Biochemist: The target is cytidine deaminase from Acidobacteriota, possibly just one domain of it. Its sequence is: MRKIEALQILKNIIKKAYCPYSNFPVAALVEDNNGEYATGINVENASFGLTVCAERIAMFNFVVNGFKNPVRLFLYAPTEDFTPPCGACRQVLAEFNPDMEIILFNKEENFTSYKLSELLPQSFSGENLKGKQ

The starting antibody Fv, numbered sequentially along each chain, is: VH: EVQLQESGPSLVKPSQTLSLTCSVTGDSVSRNSWSWIRKFPGNKLEYMGYIDYTGETYYHPSLKSRISITRDTSKNQHYLQLSSVTTEDTATYYCANNALSYWGEGTLVTVSA VL: DIVLTQSPATLSVTPGDSVSLSCRASQSVDDYLHWYQQKSHESPRLLIKYAKTLMSGIPSRFSGSGSGTDFTLSINSVETEDFGMYFCQQSFLAPKTFGGGTKLEIK

Predicted complex (target, then binder):
Amino acid sequence: MRKIEALQILKNIIKKAYCPYSNFPVAALVEDNNGEYATGINVENASFGLTVCAERIAMFNFVVNGFKNPVRLFLYAPTEDFTPPCGACRQVLAEFNPDMEIILFNKEENFTSYKLSELLPQSFSGENLKGKQ
Amino acid sequence: EVQLQESGPSLVKPSQTLSLTCSVTGDSVSRNSWSWIRKFPGNKLEYMGYIDYTGETYYHPSLKSRISITRDTSKNQHYLQLSSVTTEDTATYYCANNALSYWGEGTLVTVSA
Amino acid sequence: DIVLTQSPATLSVTPGDSVSLSCRASQSVDDYLHWYQQKSHESPRLLIKYAKTLMSGIPSRFSGSGSGTDFTLSINSVETEDFGMYFCQQSFLAPKTFGGGTKLEIK
């Protein structure tokens, strides 16, 4: 989908973020190569290690909806700086596509993009498990 | 300091294509998103669309069949084309950055026979 | 499209008066509401972004308030250079739209 369409979806859902501890809402959208998509918002926990990022929730919803071949993540936070995915979220996304396009939006609707492999080079994968006897 | 300057003909005949150039100094066309806005007689402002730094465009739905926004990064310029104009397209045309915080001086385009 | 309705259409005041200009959105735009000034033969000038943030170089007599659907631009003690048109603009939902404007004129 086009960047402006993704951003409209993200702006509409980000109010649903559950972030009472950080007050740092994030919204994410994962799409396949056919325009099917799933969304997520961050859900915090008082035990911060149990917090789930927007991008992980979006990826899990993508799988639950039966979508295949994710190619792109859009990520939005209403801040001046761009908010890249954390390391754990990079590994979760890399499981499904290590070359996923990552598009980050800020509040002023500027954007920047990365290939996931630029953010998490040489990620651990199922290939590391398969090729050994 | 970003500066924007519109240029092009001030008079266009009905059914022709209106073509305007926006020249940018103090920033790179390849690093930002650039918008066109017009102001009709009677002070009505209309956002027309933008081109982003990857070349992707957005157009106002009412103009989508007639509008084209393009760029030339080597000249640091972006362009507006509006086809099949009528007298209702008479307006002052502005280029601006995406945040609409920097505007050109504006150029009046009159559409008349 | 989100319609922005500005009122009053014209506001006649004496320098030194304090004024408030209204902008109402047809649906919530959260804080994605911006205020512009346009004087005769000039381009629009951004005064306030995101409802309340005063742009650099804009006098402190200007302020913005509101969120959702109801927004106000206030000018505390109007000066002679403040006369002109004022527009609100929303950036929440594409296409970006502008209000019809308020003309601030000398009484």

Where does it sit?

Structural biologist: Across a lysine-rich helical stretch, including Lys3, Ile4, Gln8, Lys11 and Lys15, and the nearby loop and strand from Lys107 to Thr112. VH meets Arg2, Lys3, Ile4 and Phe111, while VL reaches Gln8, Lys11, Lys15, Tyr76 and Lys107. I mark antibody residues VH or VL; unmarked ones are the target's. All structures and binding effects here are model predictions, not experimental findings.

Biochemist: What happens with VH T54D, VL Y50N and VL S91Y?

Structural biologist: That design ranks better and becomes the current lead. In CDR-H2, VH Asp54 replaces a hydrogen bond to Lys3 with a salt bridge, though it leaves Phe111. In CDR-L3, VL Tyr91 keeps the serine's backbone hydrogen bond to Lys11, lies against Lys107 and Glu109, and hydrogen-bonds to the Lys107 backbone. VL Asn50, in CDR-L2, gives up its own bond to that backbone, so the tyrosine's job seems to move between loops. No substitution can take sole credit.

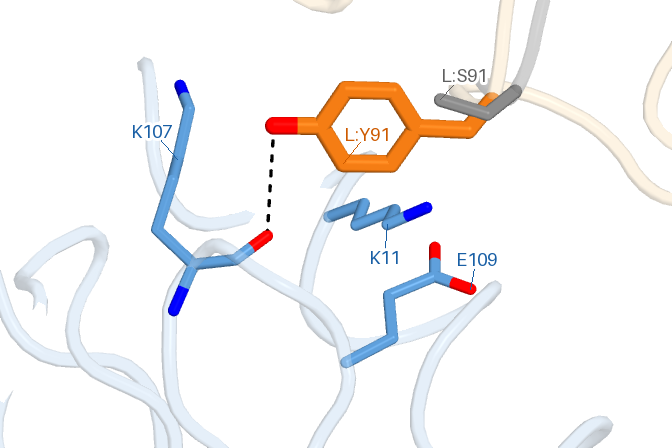
VL S91Y with target Lys11, Lys107 and Glu109, showing the old side chain in gray, the new in orange and target residues in blue. Here and below, any dashes link polar atoms that lie close in one sampled model; the text follows the consensus of the predictions, so the two can differ.

Biochemist: How about VL Y32F with VL K96R?

Structural biologist: It ranks far worse, and no reliable binding arrangement emerges. VL Tyr32, in CDR-L1, rests against Lys11 and Lys107 and hydrogen-bonds to Tyr76. Phenylalanine lacks the hydroxyl for that bond, which may matter. But a bulkier arginine also replaces VL Lys96, which only grazes Glu109, so the cause is unresolved.

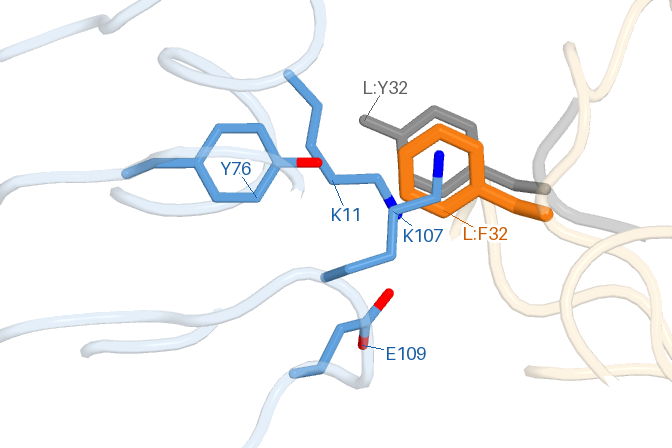
VL Y32F with target Lys11, Tyr76, Lys107 and Glu109.

Biochemist: And VH D54Q, VL Y32D and VL A94N?

Structural biologist: Far worse than the current lead, with no trustworthy placement on the target. The substitutions remove the charge pairing with Lys3, the ring against Lys11 and Lys107, and a small nonpolar side chain beside Ile4. Any of those losses could contribute.

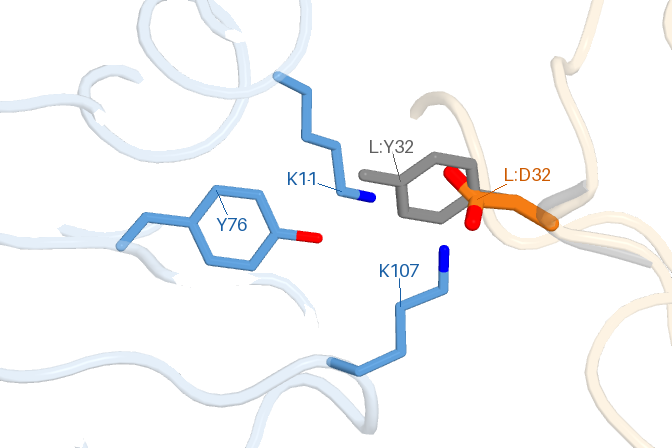
VL Y32D laid onto the earlier design's pose, with target Lys11, Tyr76 and Lys107.

Biochemist: What do VH D52S and VH Y58T do in CDR-H2?

Structural biologist: The design ranks worse. VH Ser52 still touches Phe111 but loses the aspartate's salt bridge with Lys3. VH Thr58 stays against Ile4 and adds a hydrogen bond to Arg2. That neutral bond probably cannot make up for a lost charge pair and a smaller nonpolar surface.

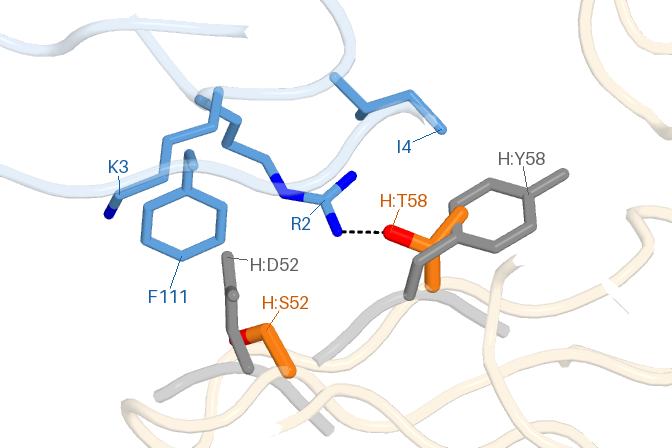
VH D52S and VH Y58T with target Arg2, Lys3, Ile4 and Phe111.

Biochemist: Suppose the substitutions are VH Y53L and VL L93M.

Structural biologist: This ranks better, and both carry forward into the current lead. VH Leu53 keeps the tyrosine's contact with Phe111 but lets go of Thr112 and Ser113. VL Met93 lies against Gln8, as the leucine does. Those local changes hardly explain the gain. A shift elsewhere might: VH Asn98 in CDR-H3 now hydrogen-bonds to Asn110 and the Glu108 backbone, although framework residue VL Lys49 loses its salt bridge with Glu108.

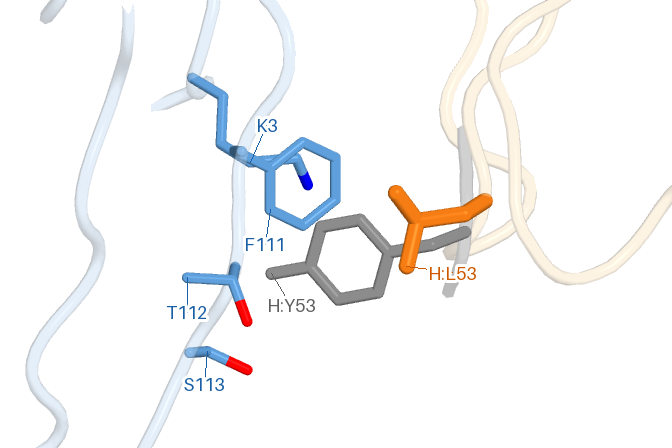
VH Y53L with target Lys3, Phe111, Thr112 and Ser113.

Biochemist: What about three neighbors, VH E56Y, T57W and Y58S?

Structural biologist: Together they rank far worse. VH Glu56 forms salt bridges with Arg2 and Lys3, whereas tyrosine merely brushes Lys3. VH Ser58 scarcely reaches Ile4, which the old ring covers. VH Trp57 keeps the bond to Arg2, since that uses the antibody's backbone. The lost charge and nonpolar contact are the likely costs.

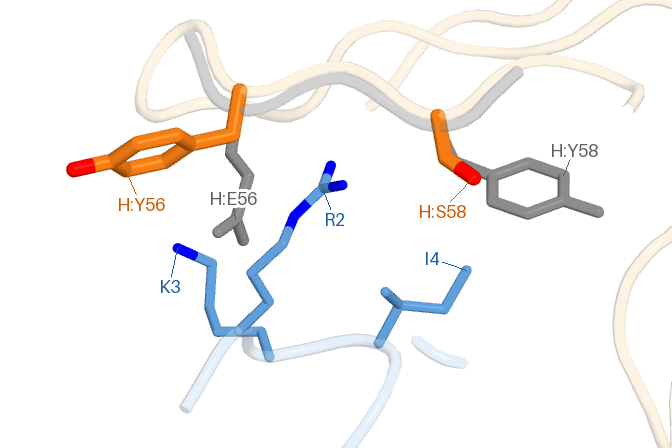
VH E56Y and VH Y58S with target Arg2, Lys3 and Ile4.

Biochemist: How does VH L53K with VL S28D fare?

Structural biologist: It ranks better and takes over as the current lead. VH Lys53 keeps leucine's contact with Phe111 and adds a hydrogen bond to its backbone; lysine offers both a hydrocarbon stem and a polar tip. In CDR-L1, VL Ser28 has no steady partner, but aspartate forms a salt bridge with Lys15. Each plausibly helps by adding an interaction while retaining the old ones.

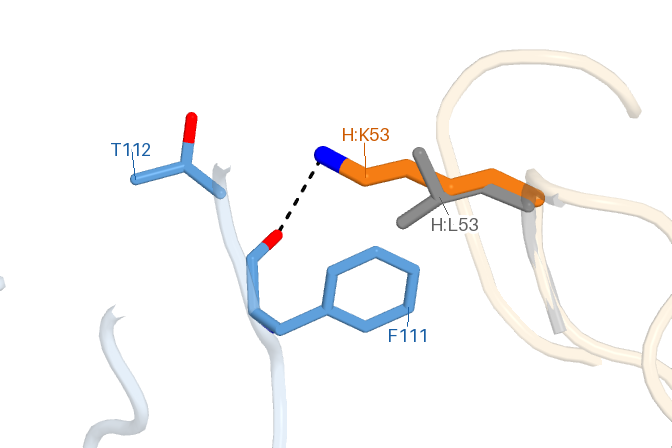
VH L53K with target Phe111 and Thr112.

Biochemist: What comes of VL Y32I and VL N50D?

Structural biologist: A worse ranking. VL Asp50 gains a salt bridge with Lys107, but VL Ile32 loses the Lys11 contact and the Tyr76 hydrogen bond, and only skims Lys107. Farther away, VH Glu56 loses its bridge to Arg2. The new charge pair apparently cannot offset these losses.

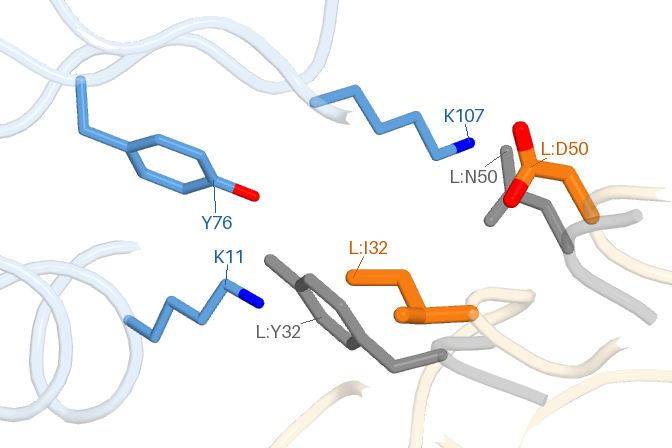
VL Y32I and VL N50D with target Lys11, Tyr76 and Lys107.

Biochemist: And VH Y58L with VL Y32E?

Structural biologist: That one ranks worse. VH Leu58 maintains contact with Ile4, while VL Glu32 forms salt bridges with Lys11 and Lys107 and still hydrogen-bonds to Tyr76. However, it also comes close to the negatively charged Glu109. Repulsion may undercut those bridges, where a neutral tyrosine avoids the conflict, though the VH substitution could contribute too.

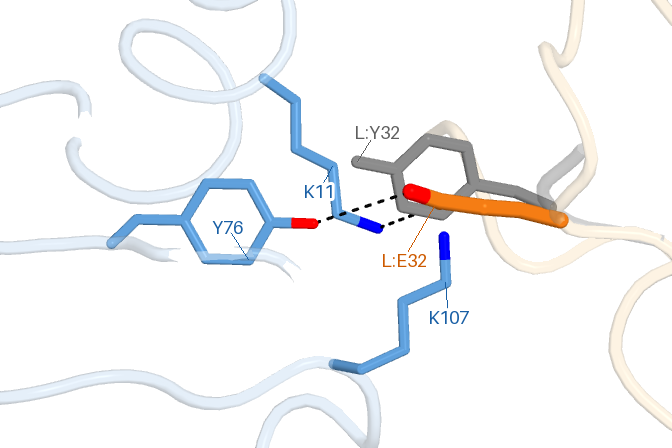
VL Y32E with target Lys11, Tyr76 and Lys107.

Biochemist: What is the effect of VH E56T and VL D31Y?

Structural biologist: The ranking is far worse, and the antibody's position becomes uncertain. In the current lead, VH Glu56 pairs with Arg2 and Lys3, and VL Asp31 with Lys107. Neutralizing both presumably weakens the predicted attraction at two separate parts of the site.

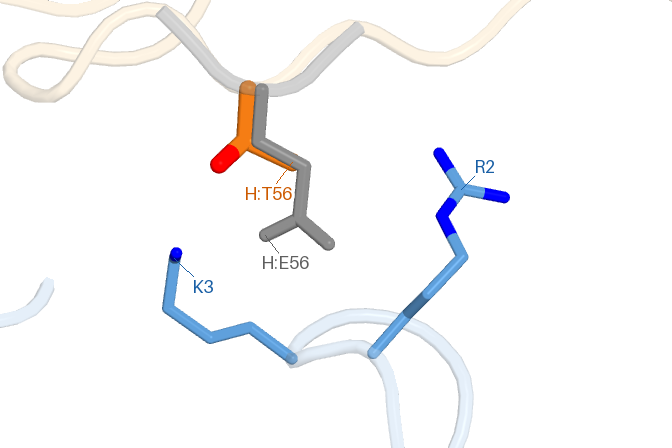
VH E56T laid onto the earlier design's pose, with target Arg2 and Lys3.

Biochemist: How do VL N50V and VL Y91A compare?

Structural biologist: They rank far worse. VL Val50 still touches Lys107, and VL Ala91 keeps its backbone bond to Lys11. Gone are the tyrosine's contacts with Lys107 and Glu109, including the hydrogen bond to the Lys107 backbone. CDR-H3 also loses contacts with Glu108 and Glu109, suggesting that the ring helps seat this whole stretch of the target.

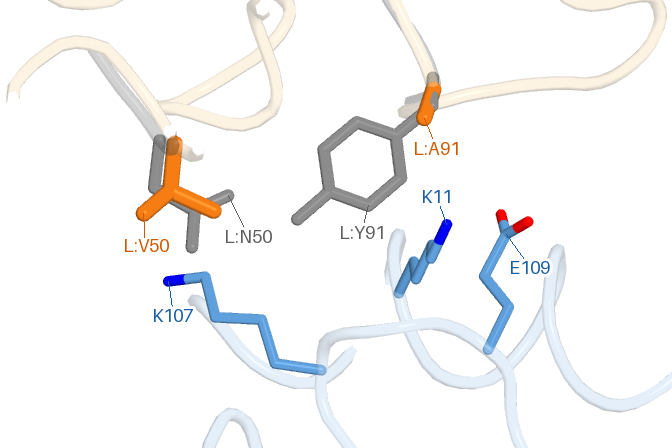
VL Y91A and VL N50V with target Lys11, Lys107 and Glu109.

Biochemist: Take VL Y32M, K49P and Y91R together.

Structural biologist: That combination ranks far worse. VL Met32 retains only Lys11, and VL Arg91 only the backbone bond to it, so neither holds Lys107. VL Pro49 loses a marginal contact with Glu108. Flexible chains seem poor replacements for these rings, although proline could also distort the framework.

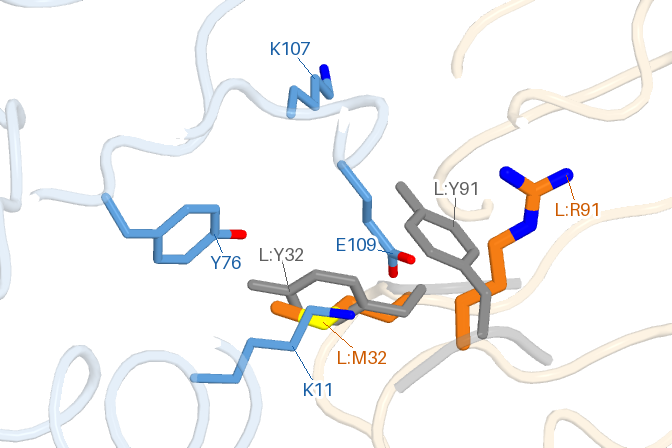
VL Y91R and VL Y32M with target Lys11, Tyr76, Lys107 and Glu109.

Biochemist: What about VH D52S paired with VH A99L?

Structural biologist: Worse than the current lead. VH Ser52 again forfeits the Lys3 salt bridge, and here hardly touches Phe111. In CDR-H3, VH Leu99 meets Glu108 just as alanine does, finding no new partner. Both designs with VH Ser52 rank worse, which points toward the aspartate's value without isolating it.

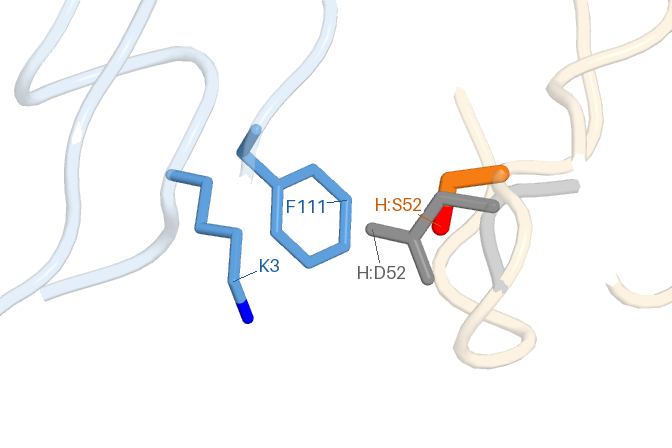
VH D52S with target Lys3 and Phe111.

Biochemist: And VH K53Y, VL Y91N and VL M93L?

Structural biologist: This design ranks far worse. VH Tyr53 regains Thr112 and Ser113 but lacks lysine's bond to the Phe111 backbone, and VL Leu93 stays against Gln8. Both restore starting residues. VL Asn91 preserves the hydrogen bonds to Lys11 and Lys107 but loses the ring's packing against Lys107 and Glu109. Hydrogen bonding alone may be insufficient there, though the reversions could share the cost.

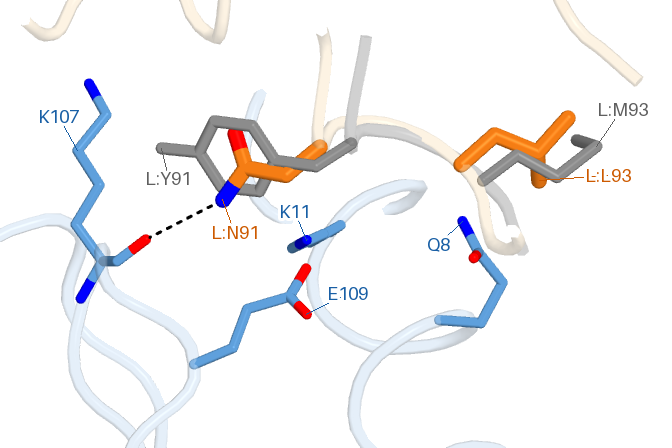
VL Y91N and VL M93L with target Gln8, Lys11, Lys107 and Glu109.

Biochemist: Where do VH N32S and VH N98S leave things?

Structural biologist: The ranking is essentially unchanged, so the current lead stays. VH position 32, in CDR-H1, has no steady target contact with either residue. VH Ser98 keeps the hydrogen bond to Asn110 but drops those to the Glu108 and Glu109 backbones, which suggests they contribute little.

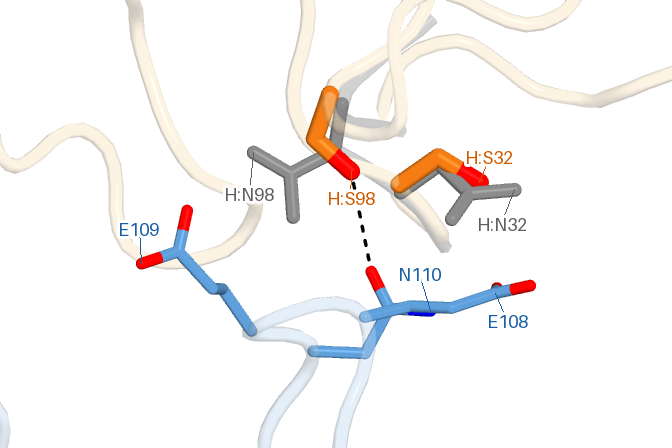
VH N98S and VH N32S with target Glu108, Glu109 and Asn110.

Biochemist: What happens with VL D28Q and VL Y91E?

Structural biologist: They rank far worse. VL Gln28 loses the Lys15 salt bridge. VL Glu91 keeps the backbone bond to Lys11 but abandons Lys107 and brings negative charge near Glu109. Lost attraction, lost packing and repulsion probably add up.

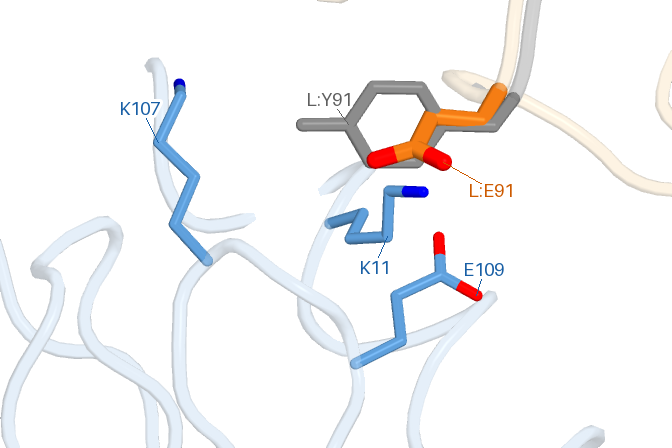
VL Y91E with target Lys11, Lys107 and Glu109.

Biochemist: Which design is best overall?

Structural biologist: The one combining VH Y53K and T54D with VL S28D, Y50N, S91Y and L93M. It ranks far better than the start, and its interface is predicted with confidence. Its sequence is: VH: EVQLQESGPSLVKPSQTLSLTCSVTGDSVSRNSWSWIRKFPGNKLEYMGYIDKDGETYYHPSLKSRISITRDTSKNQHYLQLSSVTTEDTATYYCANNALSYWGEGTLVTVSA VL: DIVLTQSPATLSVTPGDSVSLSCRASQDVDDYLHWYQQKSHESPRLLIKNAKTLMSGIPSRFSGSGSGTDFTLSINSVETEDFGMYFCQQYFMAPKTFGGGTKLEIK

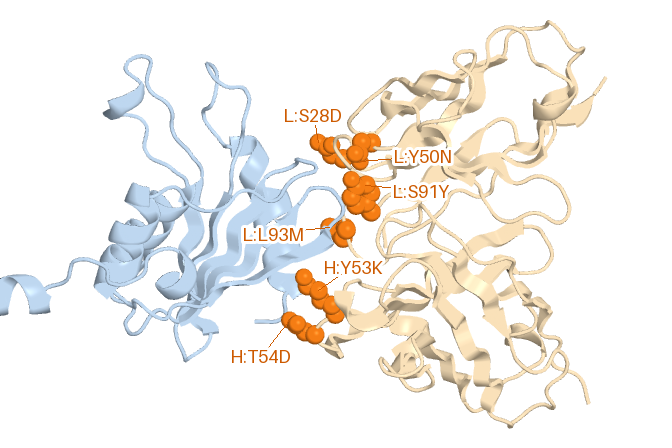
The whole final complex, with the target in pale blue, the antibody in pale orange and side chains that differ from the start as orange spheres.

Biochemist: So what does this target want from a binder?

Structural biologist: The predictions favor acidic side chains facing its positive charges: VH Asp52, Asp54 and Glu56 around Lys3 and Arg2, VL Asp28 at Lys15, and VL Asp31 at Lys107. Where Lys11, Lys107 and Glu109 come together, they favor tyrosines at VL 32 and VL 91, which combine broad packing with hydrogen bonding and no charge. VH Tyr58 covers Ile4, VH Lys53 meets both the surface and backbone of Phe111, and VL Met93 lies against Gln8. VH 32 and VH 98 appear to tolerate serine.

Because the substitutions come in groups, these preferences are inferences. They argue against neutralizing the acidic CDR-H2 residues, replacing either of those VL tyrosines, or putting an acid near Glu109, even one that gains salt bridges.